Q: One aspartate stands out on this target, because it sits among several other acids on the surface the antibody covers. The target is a polymerase nucleotidyl transferase domain-containing protein from Bacteria.
Target: MAVKTLHTKDEILKLLEENREQIKEFGVSKLGLFGSYAKNEQTEESDMDFLVLFDEGQKNYDNLFHTAEYLESLFGCEVDVLTDKSISSWLKPYIDEHIVYVEFND
Starting antibody, VH and VL: VH: EVQLVQSGAEVKKPGESLRISCKGSGYLFALKYIEWVRQMPGKGLEWMGDIDPANSDTNYSPSFQGHVTISADKSISTAYLQWSSLKASDTAMYYCARTKSRLRRGFDYWGQGTLVTVSS VL: DIVMTQTPLSLPVTPGEPASISCKSSQSVREFHKGRYFLTWYLQKPGQSPQLLIYWASNRASGVPDRFSGSGSGTDFTLKISRVEAEDVGVYYCQNNDPGSITFGQGTKLEIK

Predicted starting complex, target first:
């Protein structure tokens, strides 16, 4: 079994920017990194957590799956994806504390 | 490390109430669904229902709708399974498990189980 | 609700030989993406909690040996073990893991004969 690479926050953000054209193909307008990876507190057991925002009309299971599958391939670890409508008022402060965004609409 | 730790075994009589717990650690508790699964003695697994701890939205198996209550307190990373009036047929092992809510990659972490015995 | 039917219910196997477990559903399991189904497999070893083996019909979970493989589509799914080992003893469950309808199969007990 290969040892997983534990990406730092800055490495993740750099790779997202470098691959922005592919990510945009899924209708993604913005990604927010949050959770342990955004705080550089990740372990081998950590999921990489993203908030995904889509362009109008692009939010569907297929695009969400493609986004998650691509990010998992890019980073070599399991990712979890949330959409803006799945964030409750209770969860929002927790996410907002350390979330870092990459915007794909110029 | 990700863990789900359940409350201890219970011995109860028919008609009594009961609430058992499942405490998550090592991850952002509110980001994952907590699933409840019953296993009657010598039998298979039965999905009972789940909860999104972020907003307390619940889904119940038709077999368990109205028979149990699922709840969560995300401030202490804990989910609950509750009966208002136990029956002898509620004797079983009860597991909690977590899953990612969107792309459903299976129940990746399970609690150790809570044995509930209901007898007169 | 979707009914998941496993065959066989009991599966004695000689160590080193292959094993195959069928899971059939009463309705098509949702294909949420081409080739990806909400069909999941678990193993419950004696005295233990269940553990995840396969998700999305064919994806191995982390740490699962590559002798385990899943396949299938629509209503017909299969779990295969290419060479059974003593540690593979236990009860195998398939599951429809669609958020709209979550159900387990009745289980297949794998034993060494």
């Amino acid at each position: 079994m290969a040892v997983k690479t534990l990406h730092t926050k800055d490495e993740i953000l750099k790779l997202l920017e470098e691959n922005r054209e592919q990510i945009k193909e899924f209708g993604v307008s913005k990604l927010g990194l949050f959770g342990s990876y955004a705080k550089n507190e990740q372990t081998e057991e950590s999921d990489m957590d993203f908030l995904v925002l889509f362009d109008e009309g692009q939010k569907n299971y297929d695009n969400l799956f493609h986004t998650a599958e691509y990010l998992e391939s890019l980073f070599g670890c399991e990712v979890d994806v949330l959409t803006d409508k799945s964030i409750s008022s209770w969860l929002k402060p927790y996410i907002d504390e350390h979330i870092v965004y990459v915007e794909f609409n110029d | 490390e990700v863990q789900l730790v359940q409350s201890g075994a219970e011995v109860k009589k028919p008609g009594e109430s009961l609430r058992i717990s499942c405490k998550g650690s090592g991850y952002l508790f509110a980001l994952k669904y907590i699933e409840w699964v019953r296993q009657m003695p010598g039998k298979g697994l039965e999905w009972m229902g789940d909860i999104d701890p972020a907003n307390s939205d619940t889904n119940y198996s038709p077999s368990f709708q109205g028979h149990v209550t699922i709840s969560a307190d995300k401030s202490i990373s804990t989910a609950y399974l509750q009966w208002s009036s136990l029956k002898a047929s509620d004797t079983a092992m009860y597991y909690c498990a977590r899953t990612k809510s969107r792309l459903r990659r299976g129940f990746d972490y399970w609690g150790q189980g809570t044995l509930v015995t209901v007898s007169s | 609700d979707i009914v998941m039917t496993q065959t066989p219910l009991s599966l004695p196997v000689t160590p080193g030989e292959p094993a195959s477990i069928s899971c059939k559903s009463s309705q098509s399991v949702r294909e949420f993406h081409k080739g990806r189904y909400f069909l999941t497999w678990y193993l419950q070893k004696p005295g233990q909690s269940p553990q995840l083996l396969i998700y999305w019909a064919s994806n191995r979970a982390s740490g699962v040996p590559d002798r385990f493989s899943g396949s299938g589509s629509g209503t017909d799914f299969t779990l295969k073990i290419s060479r059974v080992e003593a540690e593979d003893v236990g009860v195998y469950y398939c599951q429809n893991n669609d958020p709209g309808s979550i159900t387990f199969g009745q289980g297949t007990k794998l034993e060494i004969k």
The aspartate is D47. What meets it in the starting design?

A: Two lysines do: VH K32 in CDR-H1 and VH K100 in CDR-H3 both form salt bridges with it, and K32 also pairs with the target's D49 and D80. Beside the acids lies a greasy surface that includes the target's Y61, L64, F65, L82 and L91. Residues are numbered straight along each chain. Every structure and every binding outcome here is a computed estimate from predicted interfaces; none has been measured.

Q: Round one pairs two edits, VH L28Y in CDR-H1 and VL F38Y in CDR-L1. L28 rests against the target's Y94, and F38 against its Y61. Does the pair improve binding, or is it a liability?

A: It's a predicted liability, and the starting design stays the current lead. The modelled pose is too uncertain to read new contacts from. Both edits add a hydroxyl to a greasy contact, which may be unwelcome, but the pair can't say which one matters.

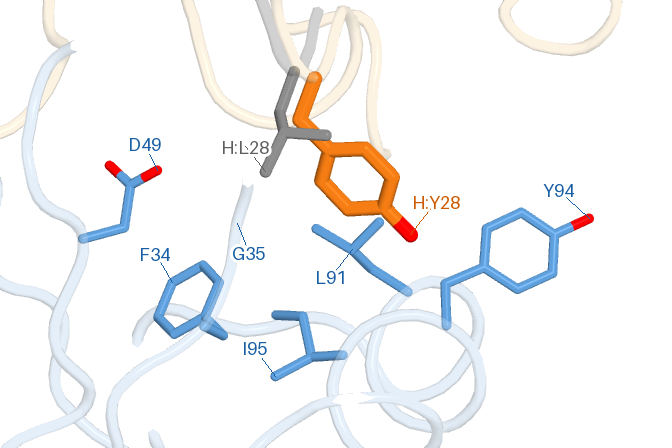
VH L28Y near target residues F34, G35, D49, L91, Y94 and I95, with the old side chain gray, the new one orange and the target blue. Dashes in these pictures mark polar contacts in a single prediction; the text counts only contacts that most of the models share.

Q: Next come VH L31I in CDR-H1 and VH S101T in CDR-H3. L31 sits against the target's F34 and L91, while S101 has no lasting contact. Would you expect this pair to help the binder engage the target?

A: Yes, it should help, by prediction, and both edits carry forward into the current lead. I31 still covers F34 and now reaches D49 and L82, while T101 remains without a steady contact. The gain may come from the reshaped greasy contact at 31, though the edits were never separated.

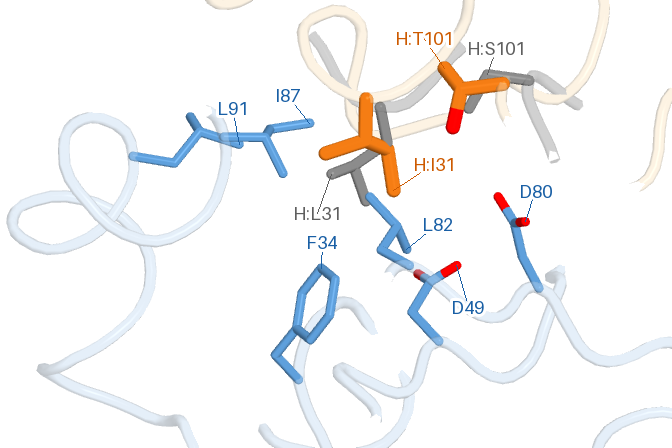
VH L31I and S101T near target residues F34, D49, D80, L82, I87 and L91.

Q: Now VH T101R with VL F38W. T101 touches nothing steadily, and F38 lies on the target's Y61. Before I put the pair on the order sheet, tell me: does it hurt binding to the target?

A: Yes, predicted binding suffers badly, and the lead stands. The pose is again too unsure to show what either new side chain does, so the cause stays open until the edits are tried apart.

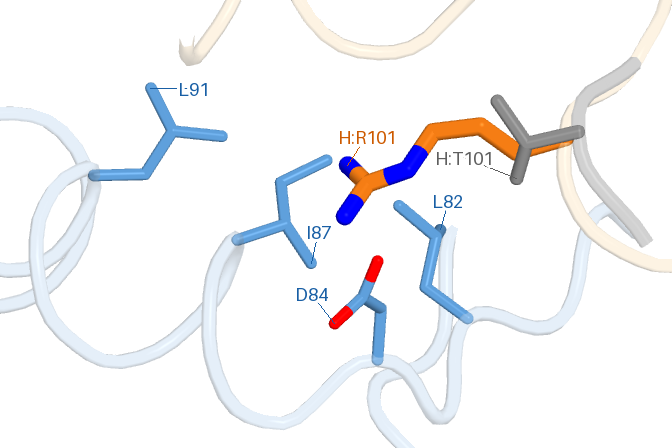
VH T101R, laid onto the earlier design's pose, near target residues L82, D84, I87 and L91.

Q: Keep VL F38W, but pair it with VH R102M in CDR-H3. R102 lies along the target's L64 and hydrogen-bonds to T83; F38 still rests on Y61. Does this improve binding, or is it a liability?

A: Neither; it's predicted to be neutral, so the lead doesn't change. M102 keeps L64 but gives up the bond to T83, and W38 keeps Y61. Preserving the greasy contact at both positions probably explains the even result.

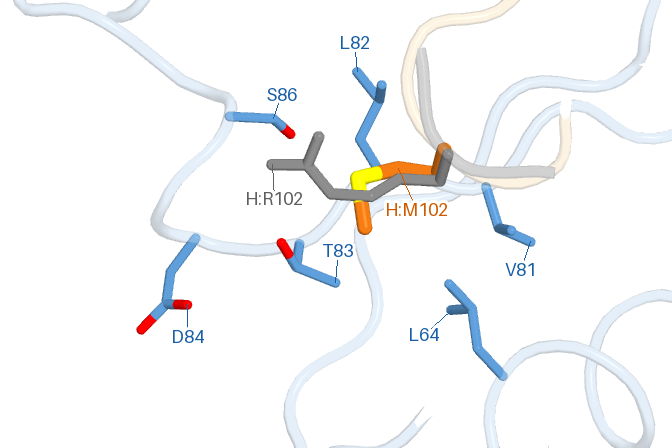
VH R102M near target residues L64, V81, L82, T83, D84 and S86.

Q: Then VH T101R alone, starting from a threonine with no steady contact. Would you expect it to help this binder engage the target?

A: No, it should hinder engagement, and by a wide margin in the predictions. The lead stays. R101 does reach the target's L82, and nearby VH R98 gains a salt bridge with D47, so the contacts alone don't explain the drop. One possibility is that R101 and its neighbor R102, both positive, repel each other.

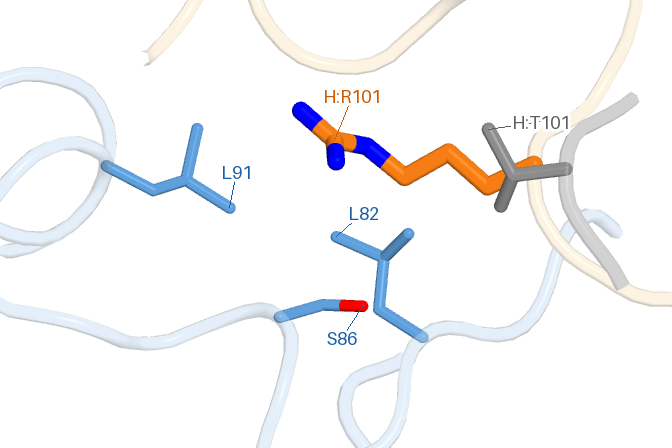
VH T101R near target residues L82, S86 and L91.

Q: Over to CDR-H2, with VH A54S and VH N55G. A54 rests on the target's L91 and its backbone hydrogen-bonds to W90; N55 only grazes S86 and W90. Before I put these on the order sheet, tell me: do they hurt binding to the target?

A: Yes, binding is predicted to suffer, and the lead is kept. S54 makes only slight contact with S88, W90 and L91, and G55 holds nothing steadily. A polar serine suits greasy L91 less well than alanine, and glycine has no side chain to offer, but the blame can't be divided.

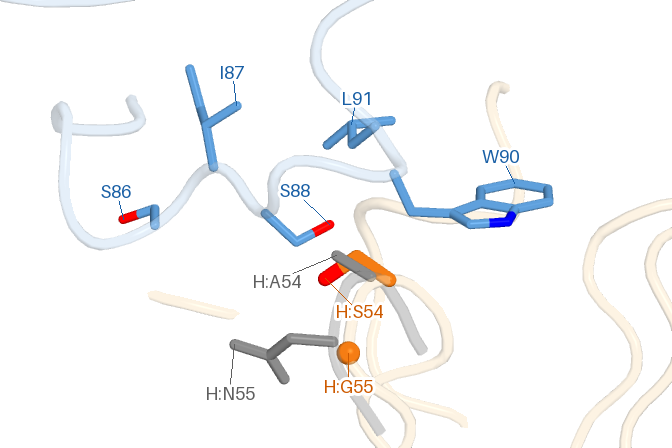
VH A54S and N55G near target residues S86, I87, S88, W90 and L91.

Q: What about the charged residues, with VH K32H and VH R105T? K32 pairs with the target's D47 and D80, and R105, in CDR-H3, with E72 and E78. Does this improve binding, or is it a liability?

A: It's a severe liability in the predictions, and the lead is unchanged. No trustworthy pose emerges. The likely reason is lost positive charge facing four acids: threonine has none, and histidine is mostly neutral at ordinary pH. How much each edit costs is unknown.

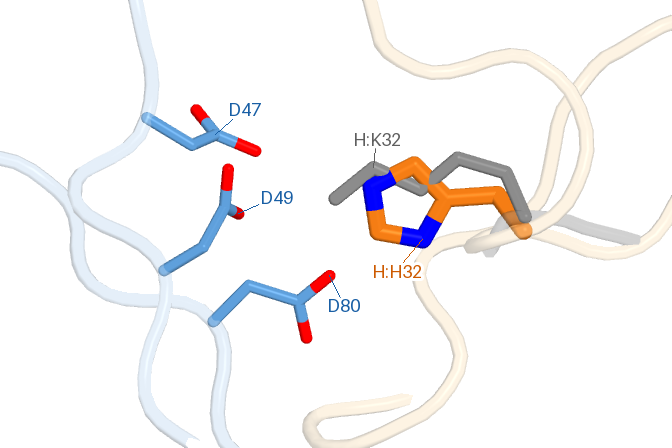
VH K32H, laid onto the earlier design's pose, near target residues D47, D49 and D80.

Q: VH T101R returns, this time with VH R102M. T101 has no steady contact; R102 covers the target's L64 and bonds to T83. Would you expect the pair to help the binder engage the target?

A: Yes, it should help, according to the predictions, and both edits join the current lead. R101 rests on L82, M102 covers L64 and L82, and VH L103 picks up V81. Since T101R did so poorly beside R102, its value seems to depend on its neighbor; uncharged methionine may remove a repulsion.

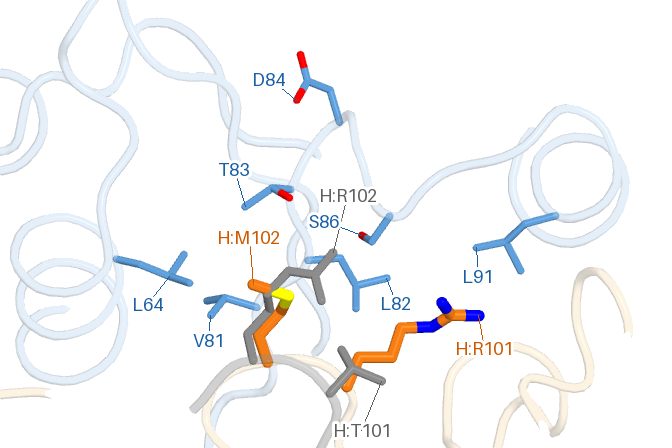
VH T101R and R102M near target residues L64, V81, L82, T83, D84, S86 and L91.

Q: The next round has VH L103Y in CDR-H3 and VL F32M in CDR-L1. L103 nestles among the target's Y61, L64, F65 and V81, and F32 lies on Y61. Before I put them on the order sheet, tell me: do they hurt binding to the target?

A: Yes, binding is predicted to weaken, and the lead holds. Y103 keeps F65 but trades its other partners for A68 and E72, while M32 shifts from Y61 to F65. The pair leaves Y61 less well covered, a plausible cost that can't be pinned on one edit.

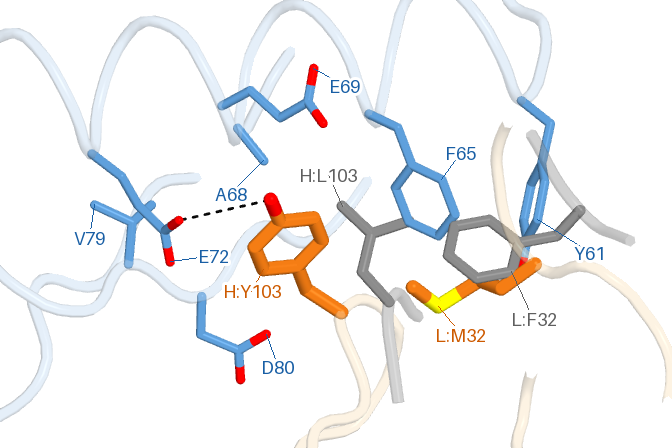
VH L103Y and VL F32M near target residues Y61, F65, A68, E69, E72, V79 and D80.

Q: A single edit now, VL R36K in CDR-L1. R36 lies against the target's F65 and forms a salt bridge with E69. Does it improve binding, or is it a liability?

A: It improves binding, as predicted, and K36 enters the current lead. K36 still covers F65 but no longer pairs with E69, while VL F38 regains contact with Y61. The contacts don't clearly explain the gain; they suggest only that the E69 bridge is dispensable.

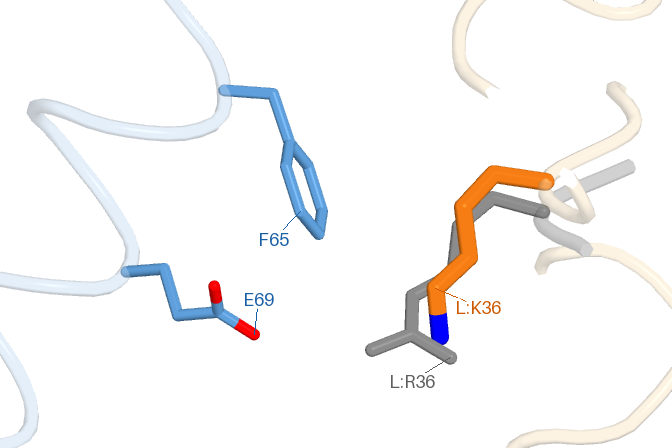
VL R36K near target residues F65 and E69.

Q: Back to CDR-H1 for VH L28F and VH I31T. L28 touches the target's F34 and Y94; I31 touches F34, L82 and L91. Would you expect this pair to help the binder engage the target?

A: No, it should hinder engagement, so the lead remains. F28 keeps both partners and adds G35, but T31 is left with F34 alone. Threonine is smaller and more polar than isoleucine, which may be the weak point, though the edits came together.

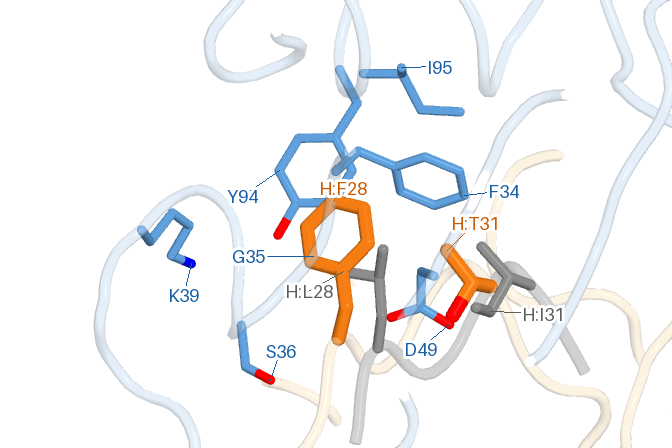
VH L28F and I31T near target residues F34, G35, S36, K39, D49, Y94 and I95.

Q: Try VH I31L instead, with VL R30Q in CDR-L1. I31 has the same three greasy partners, and R30 lies on the target's Y61. Before I put this on the order sheet, tell me: does it hurt binding to the target?

A: No, it's essentially neutral in the predictions, and the lead stays put. L31 holds F34 and L82 but drops L91, and Q30 merely brushes Y61. Leucine is as greasy as isoleucine, which fits the small effect.

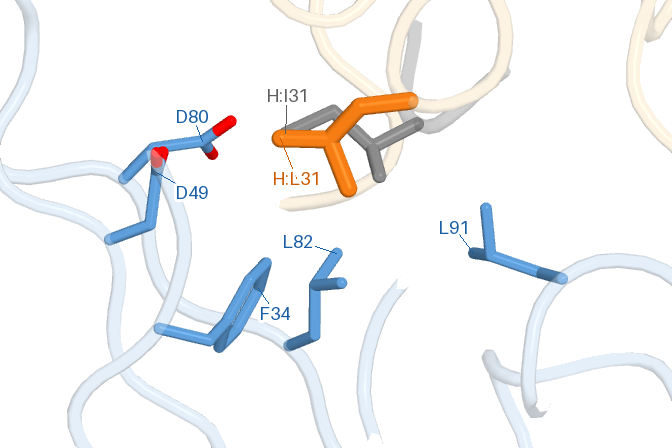
VH I31L near target residues F34, D49, D80, L82 and L91.

Q: Now VH K32N and VH R101V. K32 bridges to the target's D47 and D80, and R101 rests on L82. Does the pair improve binding, or is it a liability?

A: It's a predicted liability, and a large one; the lead is kept. Neither N32 nor V101 finds a steady partner, and VH M102 loses L64. Asparagine carries no charge to answer the aspartates, a likely part of the loss, but R101V may contribute too.

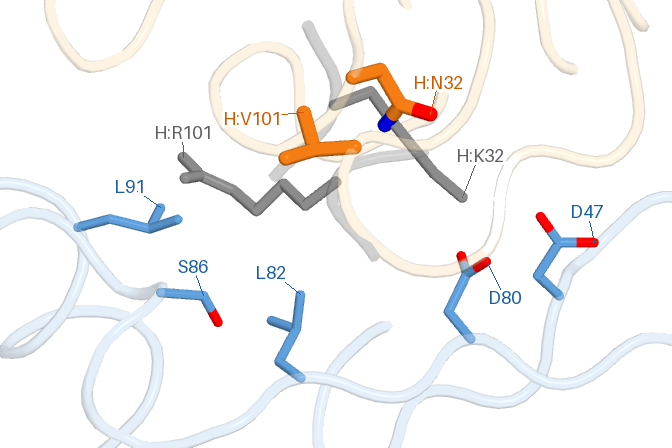
VH K32N and R101V near target residues D47, D80, L82, S86 and L91.

Q: VH A54V comes alone, with A54 sitting on the target's L91. Would you expect it to help this binder engage the target?

A: No, engagement seems unaffected in the predictions, so the lead is retained. V54 leaves L91 for I87 and W90, and VH R101 gains a salt bridge with D84, while VH I31 loses L91. One greasy contact replacing another probably leaves little net change.

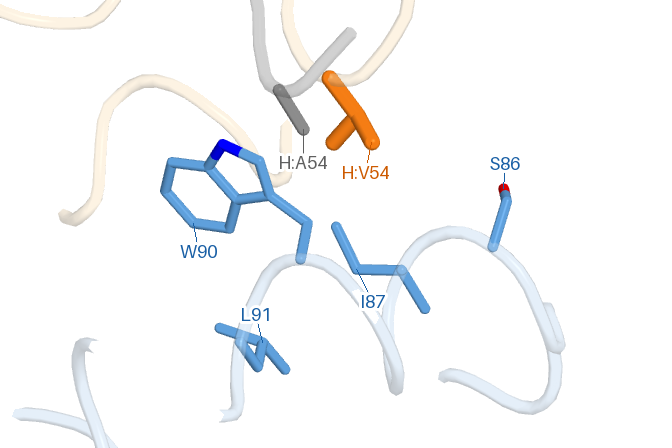
VH A54V near target residues S86, I87, W90 and L91.

Q: And VL F32N, also alone? F32 lies on the target's Y61 and F65. Before I put it on the order sheet, tell me: does it hurt binding to the target?

A: Yes, predicted binding suffers badly, and the lead is unchanged. N32 hydrogen-bonds to Y61 through both its backbone and its side chain, yet the contact with F65 is gone. Those bonds apparently don't make up for a lost aromatic ring on a greasy surface.

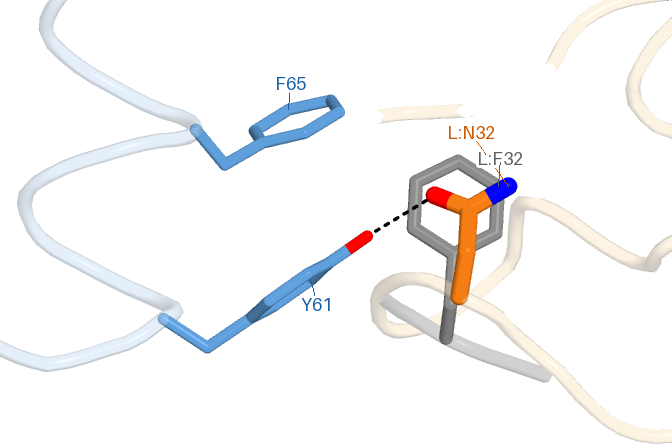
VL F32N near target residues Y61 and F65, with the old binder laid onto the new pose.

Q: Which design finishes as the overall best?

A: The one reached with VL R36K. Against the start it carries VH L31I, S101R and R102M plus VL R36K. It is predicted to be far better than the starting design, with moderate confidence in its modelled interface.
Final design, VH and VL: VH: EVQLVQSGAEVKKPGESLRISCKGSGYLFAIKYIEWVRQMPGKGLEWMGDIDPANSDTNYSPSFQGHVTISADKSISTAYLQWSSLKASDTAMYYCARTKRMLRRGFDYWGQGTLVTVSS VL: DIVMTQTPLSLPVTPGEPASISCKSSQSVREFHKGKYFLTWYLQKPGQSPQLLIYWASNRASGVPDRFSGSGSGTDFTLKISRVEAEDVGVYYCQNNDPGSITFGQGTKLEIK

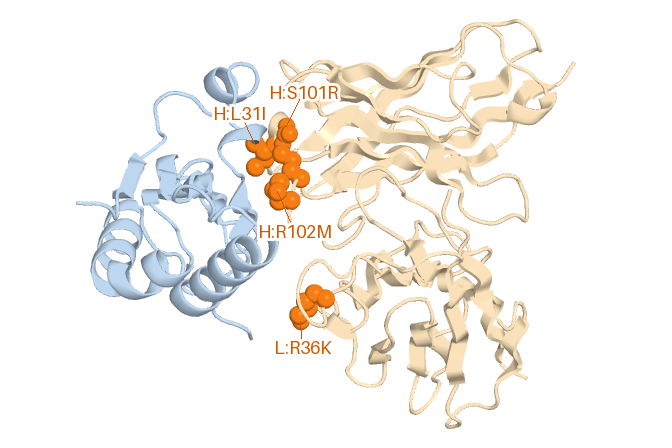
The whole final complex, with the target pale blue, the binder pale orange and the side chains that differ from the start shown as orange spheres.

Q: So what does this target want from a binder?

A: The predictions favor greasy side chains over its greasy surface. VL 32 should stay phenylalanine over Y61 and F65: asparagine alone is costly, and methionine appeared in a losing pair. Leucine at VH 103 looks well suited, though tyrosine was tried only in that same pair. At VH 31, isoleucine or leucine fits F34 and L82, while threonine is suspect. VH 54 accepts alanine or valine; serine is doubtful.

Facing the acids, the predictions favor positive charge: lysine at VH 32 for D47 and D80, and arginine at VH 105 for E72 and E78. Every pair that removed the lysine did far worse, though neither position was tested alone. VH K100 also bridges to D47 and E78, but was never changed.

Neighbors matter too. Arginine at VH 101 is favored beside methionine at 102, not beside arginine. At VL 36, lysine is preferred to arginine, for reasons the contacts leave unclear. Above all, avoid giving up greasy cover on Y61 and F65 for a few hydrogen bonds, or stripping charge from the side that faces the aspartates.